How does an antibody grip a surface made largely of loops, where charged and polar groups are already well served by water? This site on UPF0102 protein CMK05_11400, from Hyphomonadaceae, mixes aspartates, arginines and glycines with a few hydrophobic side chains, and a binder must compensate for any water it displaces.

Target sequence: MPRGARQKAEAAGRFAEHYAEFILFLKGYRTLGRREKLPSGELDLVCRKGDLIVIVEVKKRKTFELGAEAVPASSWQRIGRAADLYLARGSGQYYNSDRRYDLFIVLPGLRFCHIHDAWRPDFPLTHG

Starting antibody Fv: VH: EVQLVQSGAEVKKPGSSVKVSCKASGYTFSLYAISWVRQAPGQGLEWMGEIIPRFGITYYAQKFQGRVTITADESTSTAYMELSSLRSEDTAVYYCARHISGSRALIYWGQGTLVTVSS VL: NFMLTQPHSVSESPGKTVTISCTRSSGSIDVGYIQWYQQRPGSAPTTVIYRSEKRPSGVPDRFSGSIDSSSNSASLTISGLKTEDEADYYCQSADSSQNGLVFGGGTKLTVL

Predicted complex (target, then binder):
Amino acid sequence: MPRGARQKAEAAGRFAEHYAEFILFLKGYRTLGRREKLPSGELDLVCRKGDLIVIVEVKKRKTFELGAEAVPASSWQRIGRAADLYLARGSGQYYNSDRRYDLFIVLPGLRFCHIHDAWRPDFPLTHG
Amino acid sequence: EVQLVQSGAEVKKPGSSVKVSCKASGYTFSLYAISWVRQAPGQGLEWMGEIIPRFGITYYAQKFQGRVTITADESTSTAYMELSSLRSEDTAVYYCARHISGSRALIYWGQGTLVTVSS
Amino acid sequence: NFMLTQPHSVSESPGKTVTISCTRSSGSIDVGYIQWYQQRPGSAPTTVIYRSEKRPSGVPDRFSGSIDSSSNSASLTISGLKTEDEADYYCQSADSSQNGLVFGGGTKLTVL
Repeated sequence: MPRGARQKAEAAGRFAEHYAEFILFLKGYRTLGRREKLPSGELDLVCRKGDLIVIVEVKKRKTFELGAEAVPASSWQRIGRAADLYLARGSGQYYNSDRRYDLFIVLPGLRFCHIHDAWRPDFPLTHG
Repeated sequence: EVQLVQSGAEVKKPGSSVKVSCKASGYTFSLYAISWVRQAPGQGLEWMGEIIPRFGITYYAQKFQGRVTITADESTSTAYMELSSLRSEDTAVYYCARHISGSRALIYWGQGTLVTVSS
Repeated sequence: NFMLTQPHSVSESPGKTVTISCTRSSGSIDVGYIQWYQQRPGSAPTTVIYRSEKRPSGVPDRFSGSIDSSSNSASLTISGLKTEDEADYYCQSADSSQNGLVFGGGTKLTVL
């Protein structure tokens, strides 16, 4: 990717995440972390709604179908491991909270689709 | 296989304390919270508190705050619940139960420990 | 602070279907997950539903869980009732204001 196109793509990604955070705030979510970098991966948004910790992956795509396909199972597995590490840091107060992994798709014209439970980790967990 | 094995039944006098153990096996002890849940005769389930052994973090139900102490010994994979200033209404079966990872759900239950408080 | 309210008892004939309700008194039921536990007489509880609708390994698929947001309630549905299903059933959720678990009062299921 040319340098200018990469900077433009990063700015567009940051905007999509801010837009998603704003919409989630209006829906009663509270942001705990954003763009959190962990050894296993990066978390776009970590939110709380009531008793749930909601890990939100944000994708900007031209269509719903492209957005819905944007996160393969291997990426979700990395996101899940990153969430575990993130919640283990600090006080650990949310480590035992219920977790939900959501996909937030930003579409043209500031439209969006918020998919609850886009990924469900297997049970039993392999790190058990 | 995951197992939680609790200490045996106890008979206690009012005003004394009881300490119930919960020995865990079949999994990595520090990674999962353990809750303590009691059940008085003919009554429902009542949450007392929990411990997250990795962090030593405890939470207690308000009703038991100041009387209950939950601890864990990682070297023996054992959780403990101690209830002080016992009264007759503390007569119950006491259960330990392990959470599912990243969940408020309980999945594996100990066999229960009957604690009888009588004069 | 909230309560989970269950009917005290329900009964139904073998082979039929029963539904046990669990109504949250305040706050939305959708902000957390509902678990269901079965307790046979003289035994420790066992988990039959977690994350509102999922079954642990070994739990028959005739056990199902659901959420009704409009009534602020969860339901445990047991189809094809068997005599071994006769037990007490408890719903449970978490209360973040208490950092703890909340159990419903329990429902005695009788299979006649």

All structures and outcomes here express a computational model's judgment of the interface, and none is a measurement. H: and L: mark the antibody's heavy and light chains, target residues have no prefix, and numbering is sequential along each chain. Each variant is compared with the parent, the best design so far.

Problem. What follows from changing H:Ile57 to Thr in CDR-H2 and L:Val31 to Asn in CDR-L1?

Solution. The variant ranks higher and becomes the parent. H:Ile57 lies against Gly92, whereas threonine hydrogen-bonds to the Ser91 backbone. L:Asn31 keeps the backbone bond with Asp51 and adds contact with Gly50, while L:Arg24 gains a salt bridge to Asp51. Polar side chains plausibly suit these loops, though neither change is tested alone.

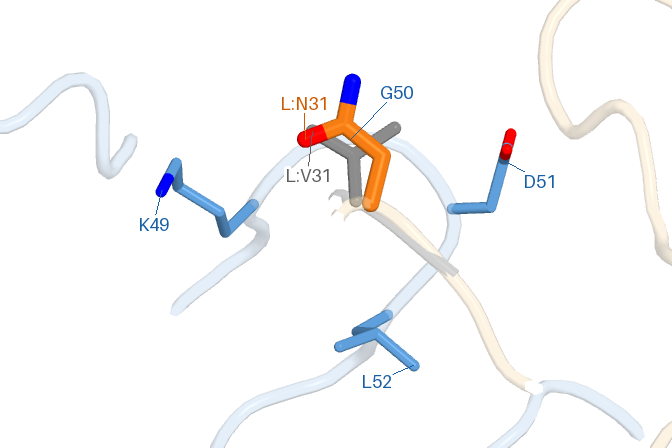
L:Val31 to Asn beside Gly50 and Asp51, with the old side chain gray, the new one orange and target residues blue. Throughout, dashed lines are the polar contacts of just the one model drawn; the text counts only contacts that most of the models share.

Problem. How do H:Ile100 to Asp in CDR-H3 and L:Tyr33 to Trp in CDR-L1 fare together?

Solution. They are predicted to weaken binding greatly. In the parent, H:Ile100 meets Phe123, and L:Tyr33 rests against Leu52 and Asp98 while hydrogen-bonding to Asp117. Aspartate is a poor partner for a phenyl ring, and tryptophan lacks the hydroxyl, but without a reliable pose both explanations are inferences.

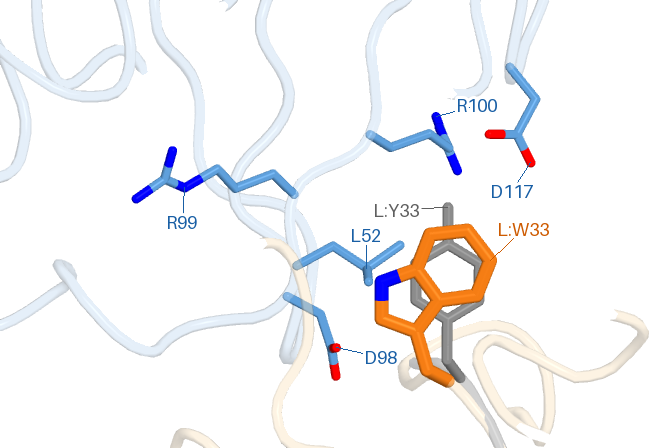
L:Tyr33 to Trp, laid onto the parent's pose, near Leu52, Asp98 and Asp117.

Problem. What about H:Phe55 to Ser in CDR-H2 with H:Ser101 to Thr in CDR-H3?

Solution. This variant ranks far lower and cannot be placed confidently. H:Phe55 covers Ala88, Gly92 and Tyr95, whereas H:Ser101 only grazes Asp84 and Thr126. Losing the ring is the likelier cause, although the pair leaves that unproven.

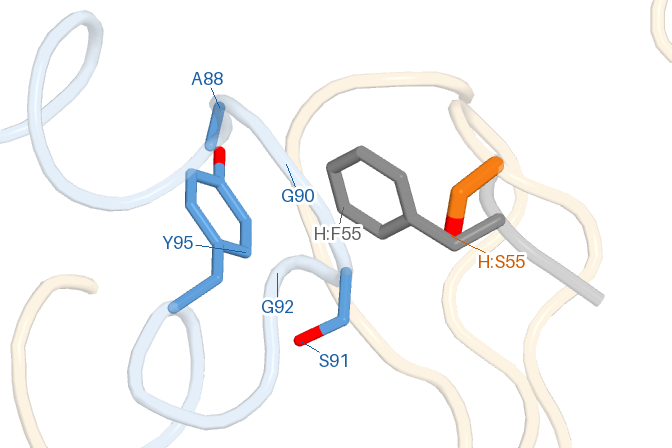
H:Phe55 to Ser beside Ala88, Gly92 and Tyr95.

Problem. Within CDR-L1, what comes of L:Asn31 to Ala plus L:Tyr33 to Asn?

Solution. Binding is much less likely, by the model, and the pose is uncertain. Alanine could in principle keep the backbone bond to Asp51. Asparagine, however, is probably too short to span Leu52, Asp98 and Asp117 as tyrosine does.

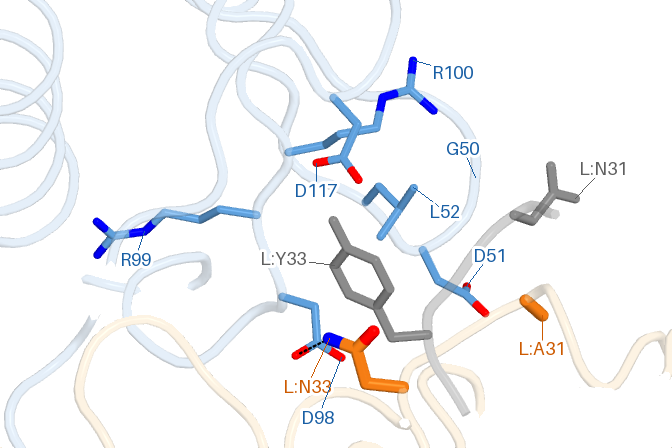
L:Asn31 to Ala and L:Tyr33 to Asn near Asp51, Leu52 and Asp117.

Problem. Where do H:Ile52 to Tyr in CDR-H2 and H:Tyr108 to His in CDR-H3 leave the design?

Solution. They are expected to reduce affinity sharply. H:Ile52 sits against Asn96, while H:Tyr108 skims Phe123 and Gly128. A bulky ring may crowd Asn96, but the unreliable pose cannot show which change is responsible.

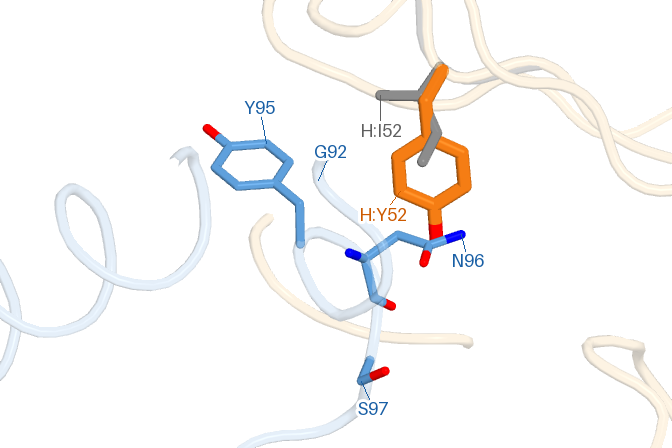
H:Ile52 to Tyr, laid onto the parent's pose, near Gly92, Tyr95 and Asn96.

Problem. Does H:Tyr59 to His in CDR-H2, with L:Tyr33 to Asp, help or hurt?

Solution. The pair ranks lower, and no dependable pose emerges. H:Tyr59 only brushes Gln93, so suspicion falls on L:Asp33, which would replace a well-packed ring with negative charge near Asp98 and Asp117. Neither change is isolated, however.

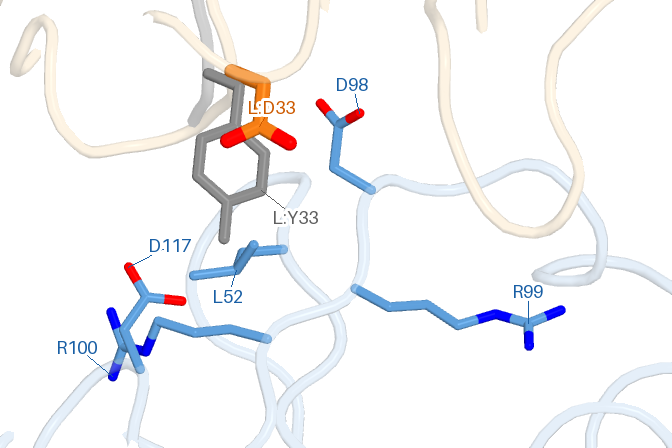
L:Tyr33 to Asp among Leu52, Asp98 and Asp117.

Problem. What does H:Arg104 to Gly in CDR-H3 do alone?

Solution. It ranks far lower, leaving the parent in place. Arginine lies along Ser97 and Asp98 and bonds to Asp98 through its backbone. Glycine presumably forfeits side-chain packing and loosens the loop, but the variant's placement is too uncertain to confirm this.

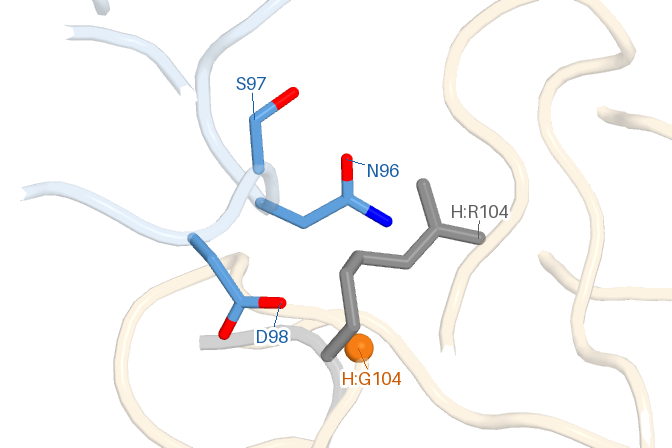
H:Arg104 to Gly, laid onto the parent's pose, beside Asn96, Ser97 and Asp98.

Problem. How does L:Lys54 to Gln in CDR-L2 compare?

Solution. It is predicted to strengthen binding and is carried forward. A salt bridge to Asp122 gives way to packing against Arg120. A neutral amide may sit more comfortably near that arginine, and an exposed salt bridge is often worth little.

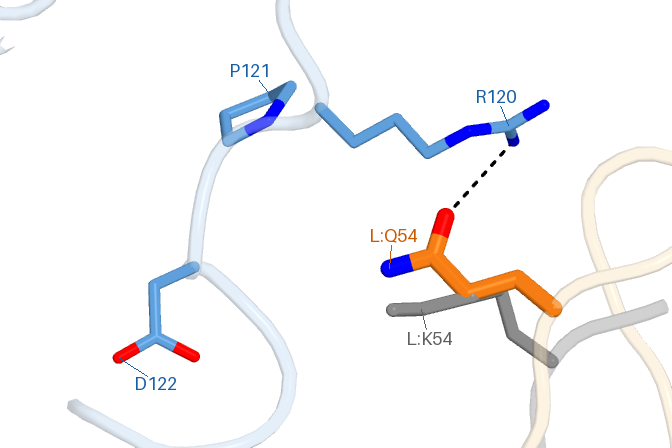
L:Lys54 to Gln beside Arg120, Pro121 and Asp122.

Problem. What happens when CDR-H3 takes both H:Ser101 to Lys and H:Ser103 to Gly?

Solution. The variant is more likely to bind, by the model, and becomes the parent. Lysine forms a salt bridge with Asp84, which serine scarcely reaches, while glycine gives up a hydrogen bond to Asp98. Nearby, H:His99 gains a hydrogen bond to Asn96 and H:Gly102 loses its backbone bond with Arg99. The new charge pair may help outweigh these losses.

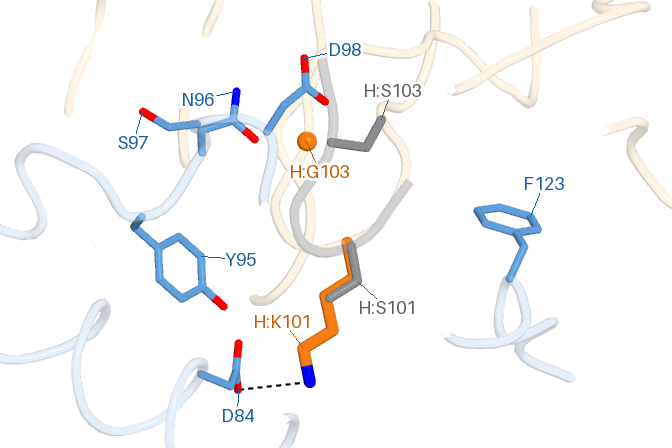
H:Ser101 to Lys and H:Ser103 to Gly near Asp84, Asn96 and Asp98.

Problem. What is the effect of H:Gly103 to Lys?

Solution. It ranks about the same, so glycine stays. Both residues make only glancing contact with Asn96 and Asp98. H:Arg104 gains a salt bridge to Asp51, but H:Lys101 loses its bridge to Asp84 and H:Glu50 its hydrogen bond to Asn96. These shifts may roughly cancel.

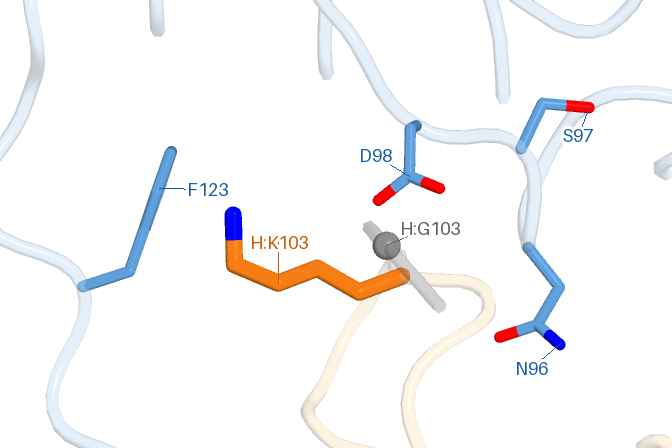
H:Gly103 to Lys beside Asn96, Ser97 and Asp98.

Problem. How does the design respond to H:Arg104 to Gln with L:Ala94 to Leu in CDR-L3?

Solution. The pair is predicted to weaken binding. Glutamine retains the Asp98 contacts and hydrogen-bonds to the Asn96 backbone, leucine meets Asp51 more fully, and L:Arg51 loses its bond to the Pro121 backbone. These contacts do not clearly explain the result, though removing positive charge near aspartates may be costly.

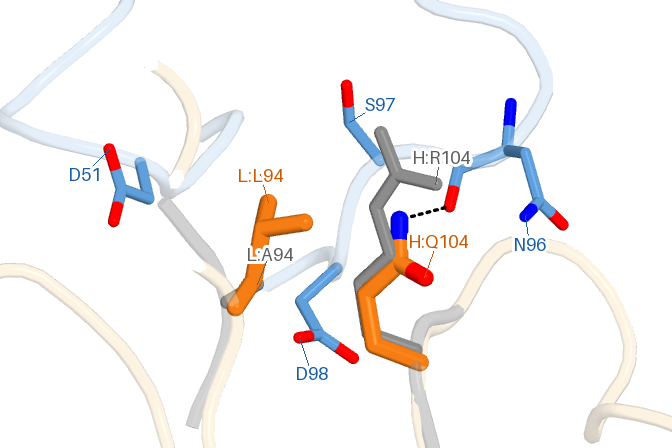
H:Arg104 to Gln and L:Ala94 to Leu near Asp51, Asn96 and Asp98.

Problem. What results from H:Leu31 to Ser in CDR-H1 and L:Tyr50 to Gly in the framework?

Solution. Together they are expected to enhance affinity, and both are kept. The bond from H:Leu31 to Tyr95 uses the antibody's backbone, so serine preserves it. L:Gly50, like tyrosine, only grazes Phe123. Elsewhere, H:Ala105 meets Phe123, H:Ile107 meets Thr126 and H:Arg104 forms a salt bridge with Asp51, which loses its hydrogen bond from L:Ser96. Removing bulk may let CDR-H3 settle closer.

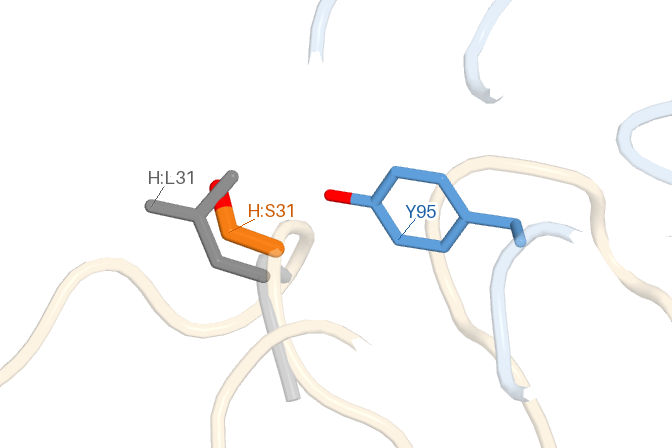
H:Leu31 to Ser beside Tyr95.

Problem. How do H:Gly102 to Ser in CDR-H3 and L:Gln54 to Asn compare with the parent?

Solution. This variant is far less likely to bind, by the model. Serine adds a hydrogen bond to Arg99, but the shorter asparagine keeps only Arg120, losing Phe123 and the bond to the Pro121 backbone. H:Ala105 and L:Thr47 also leave Phe123, and H:Arg104 loses its salt bridge. Reduced reach, a reshaped CDR-H3 or both could be responsible.

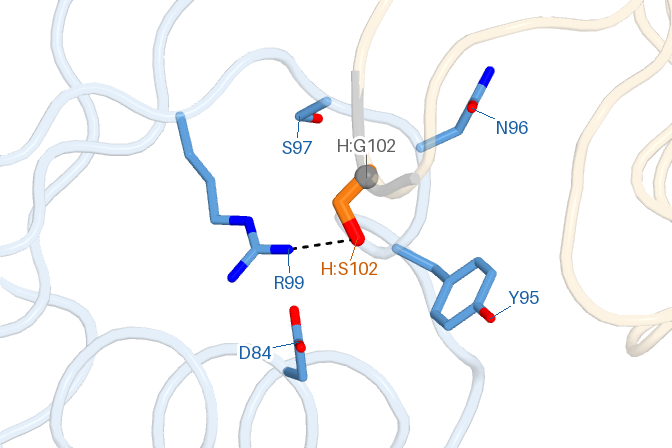
H:Gly102 to Ser near Asp84, Asn96 and Arg99.

Problem. What does L:Ala94 to Pro do by itself?

Solution. Predicted binding is essentially unchanged, and alanine stays. Proline fits more closely against Asp51, and L:Ser96 regains its hydrogen bond there, but H:Arg104 loses its salt bridge to the same residue. The exchange appears roughly even.

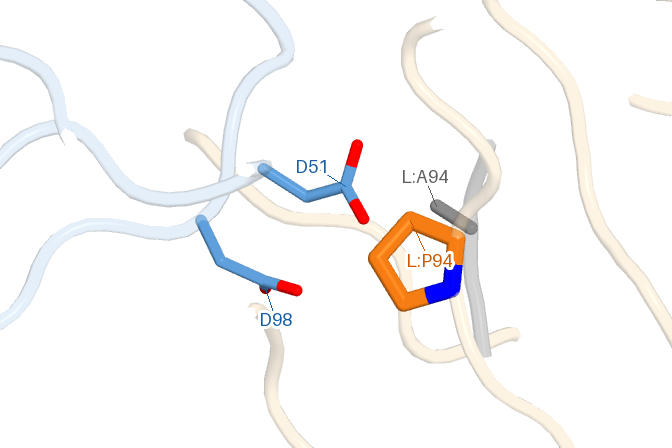
L:Ala94 to Pro near Asp51 and Asp98.

Problem. What comes of H:Ser31 to Ile with L:Tyr33 to Trp?

Solution. The variant ranks lower. Isoleucine retains the backbone bond to Tyr95. Tryptophan covers the same residues as tyrosine but hydrogen-bonds to the Arg99 backbone instead of Asp117. Meanwhile, Asp51 trades H:Arg104 for L:Arg24 as its partner and lies near the like-charged L:Asp95. A preference for tyrosine fits every variant at this position, although each includes another change.

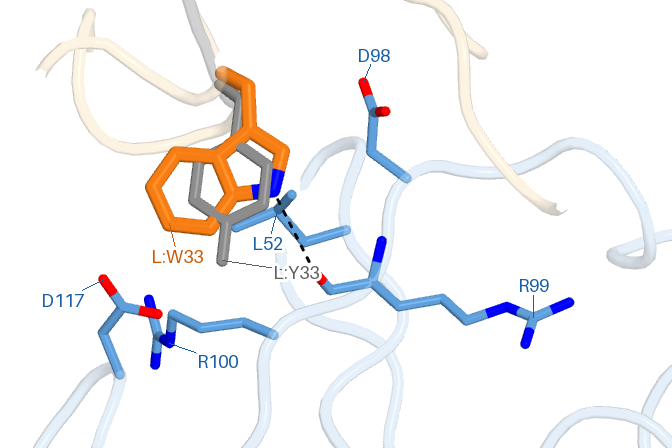
L:Tyr33 to Trp among Leu52, Asp98, Arg99 and Asp117.

The best design overall ranks far higher than the start and has a confidently predicted interface. It carries H:Ser31, H:Thr57, H:Lys101, H:Gly103, L:Asn31, L:Gly50 and L:Gln54.

Final antibody Fv: VH: EVQLVQSGAEVKKPGSSVKVSCKASGYTFSSYAISWVRQAPGQGLEWMGEIIPRFGTTYYAQKFQGRVTITADESTSTAYMELSSLRSEDTAVYYCARHIKGGRALIYWGQGTLVTVSS VL: NFMLTQPHSVSESPGKTVTISCTRSSGSIDNGYIQWYQQRPGSAPTTVIGRSEQRPSGVPDRFSGSIDSSSNSASLTISGLKTEDEADYYCQSADSSQNGLVFGGGTKLTVL

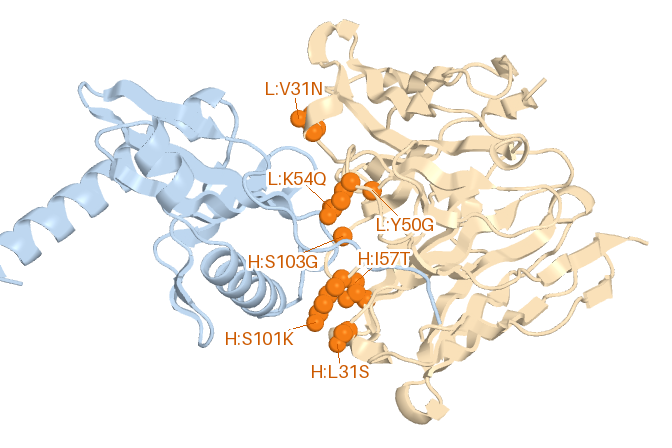
The final complex, with the target pale blue, the binder pale orange and side chains that differ from the start as orange spheres.

The predictions favor aromatic rings at two places: H:Phe55 over Ala88, Gly92 and Tyr95, and L:Tyr33 against Leu52 and Asp98, with a hydrogen bond to Asp117. They favor long, positive side chains facing aspartates, with H:Lys101 at Asp84 and H:Arg104 at Asp51 and Asp98. Asn96 is held by polar H:Glu50 and H:His99 alongside aliphatic H:Ile52. Phe123 gathers nonpolar H:Ile100, H:Ala105 and H:Ile107, while neutral L:Gln54 is long enough to reach both Arg120 and the Pro121 backbone.

The predictions discourage replacing those rings or H:Arg104, placing acids beside Phe123 or the target's aspartates, enlarging H:Ile52 or H:Gly102, and shortening L:Gln54. Most of these cautions rest on paired changes and remain inferences.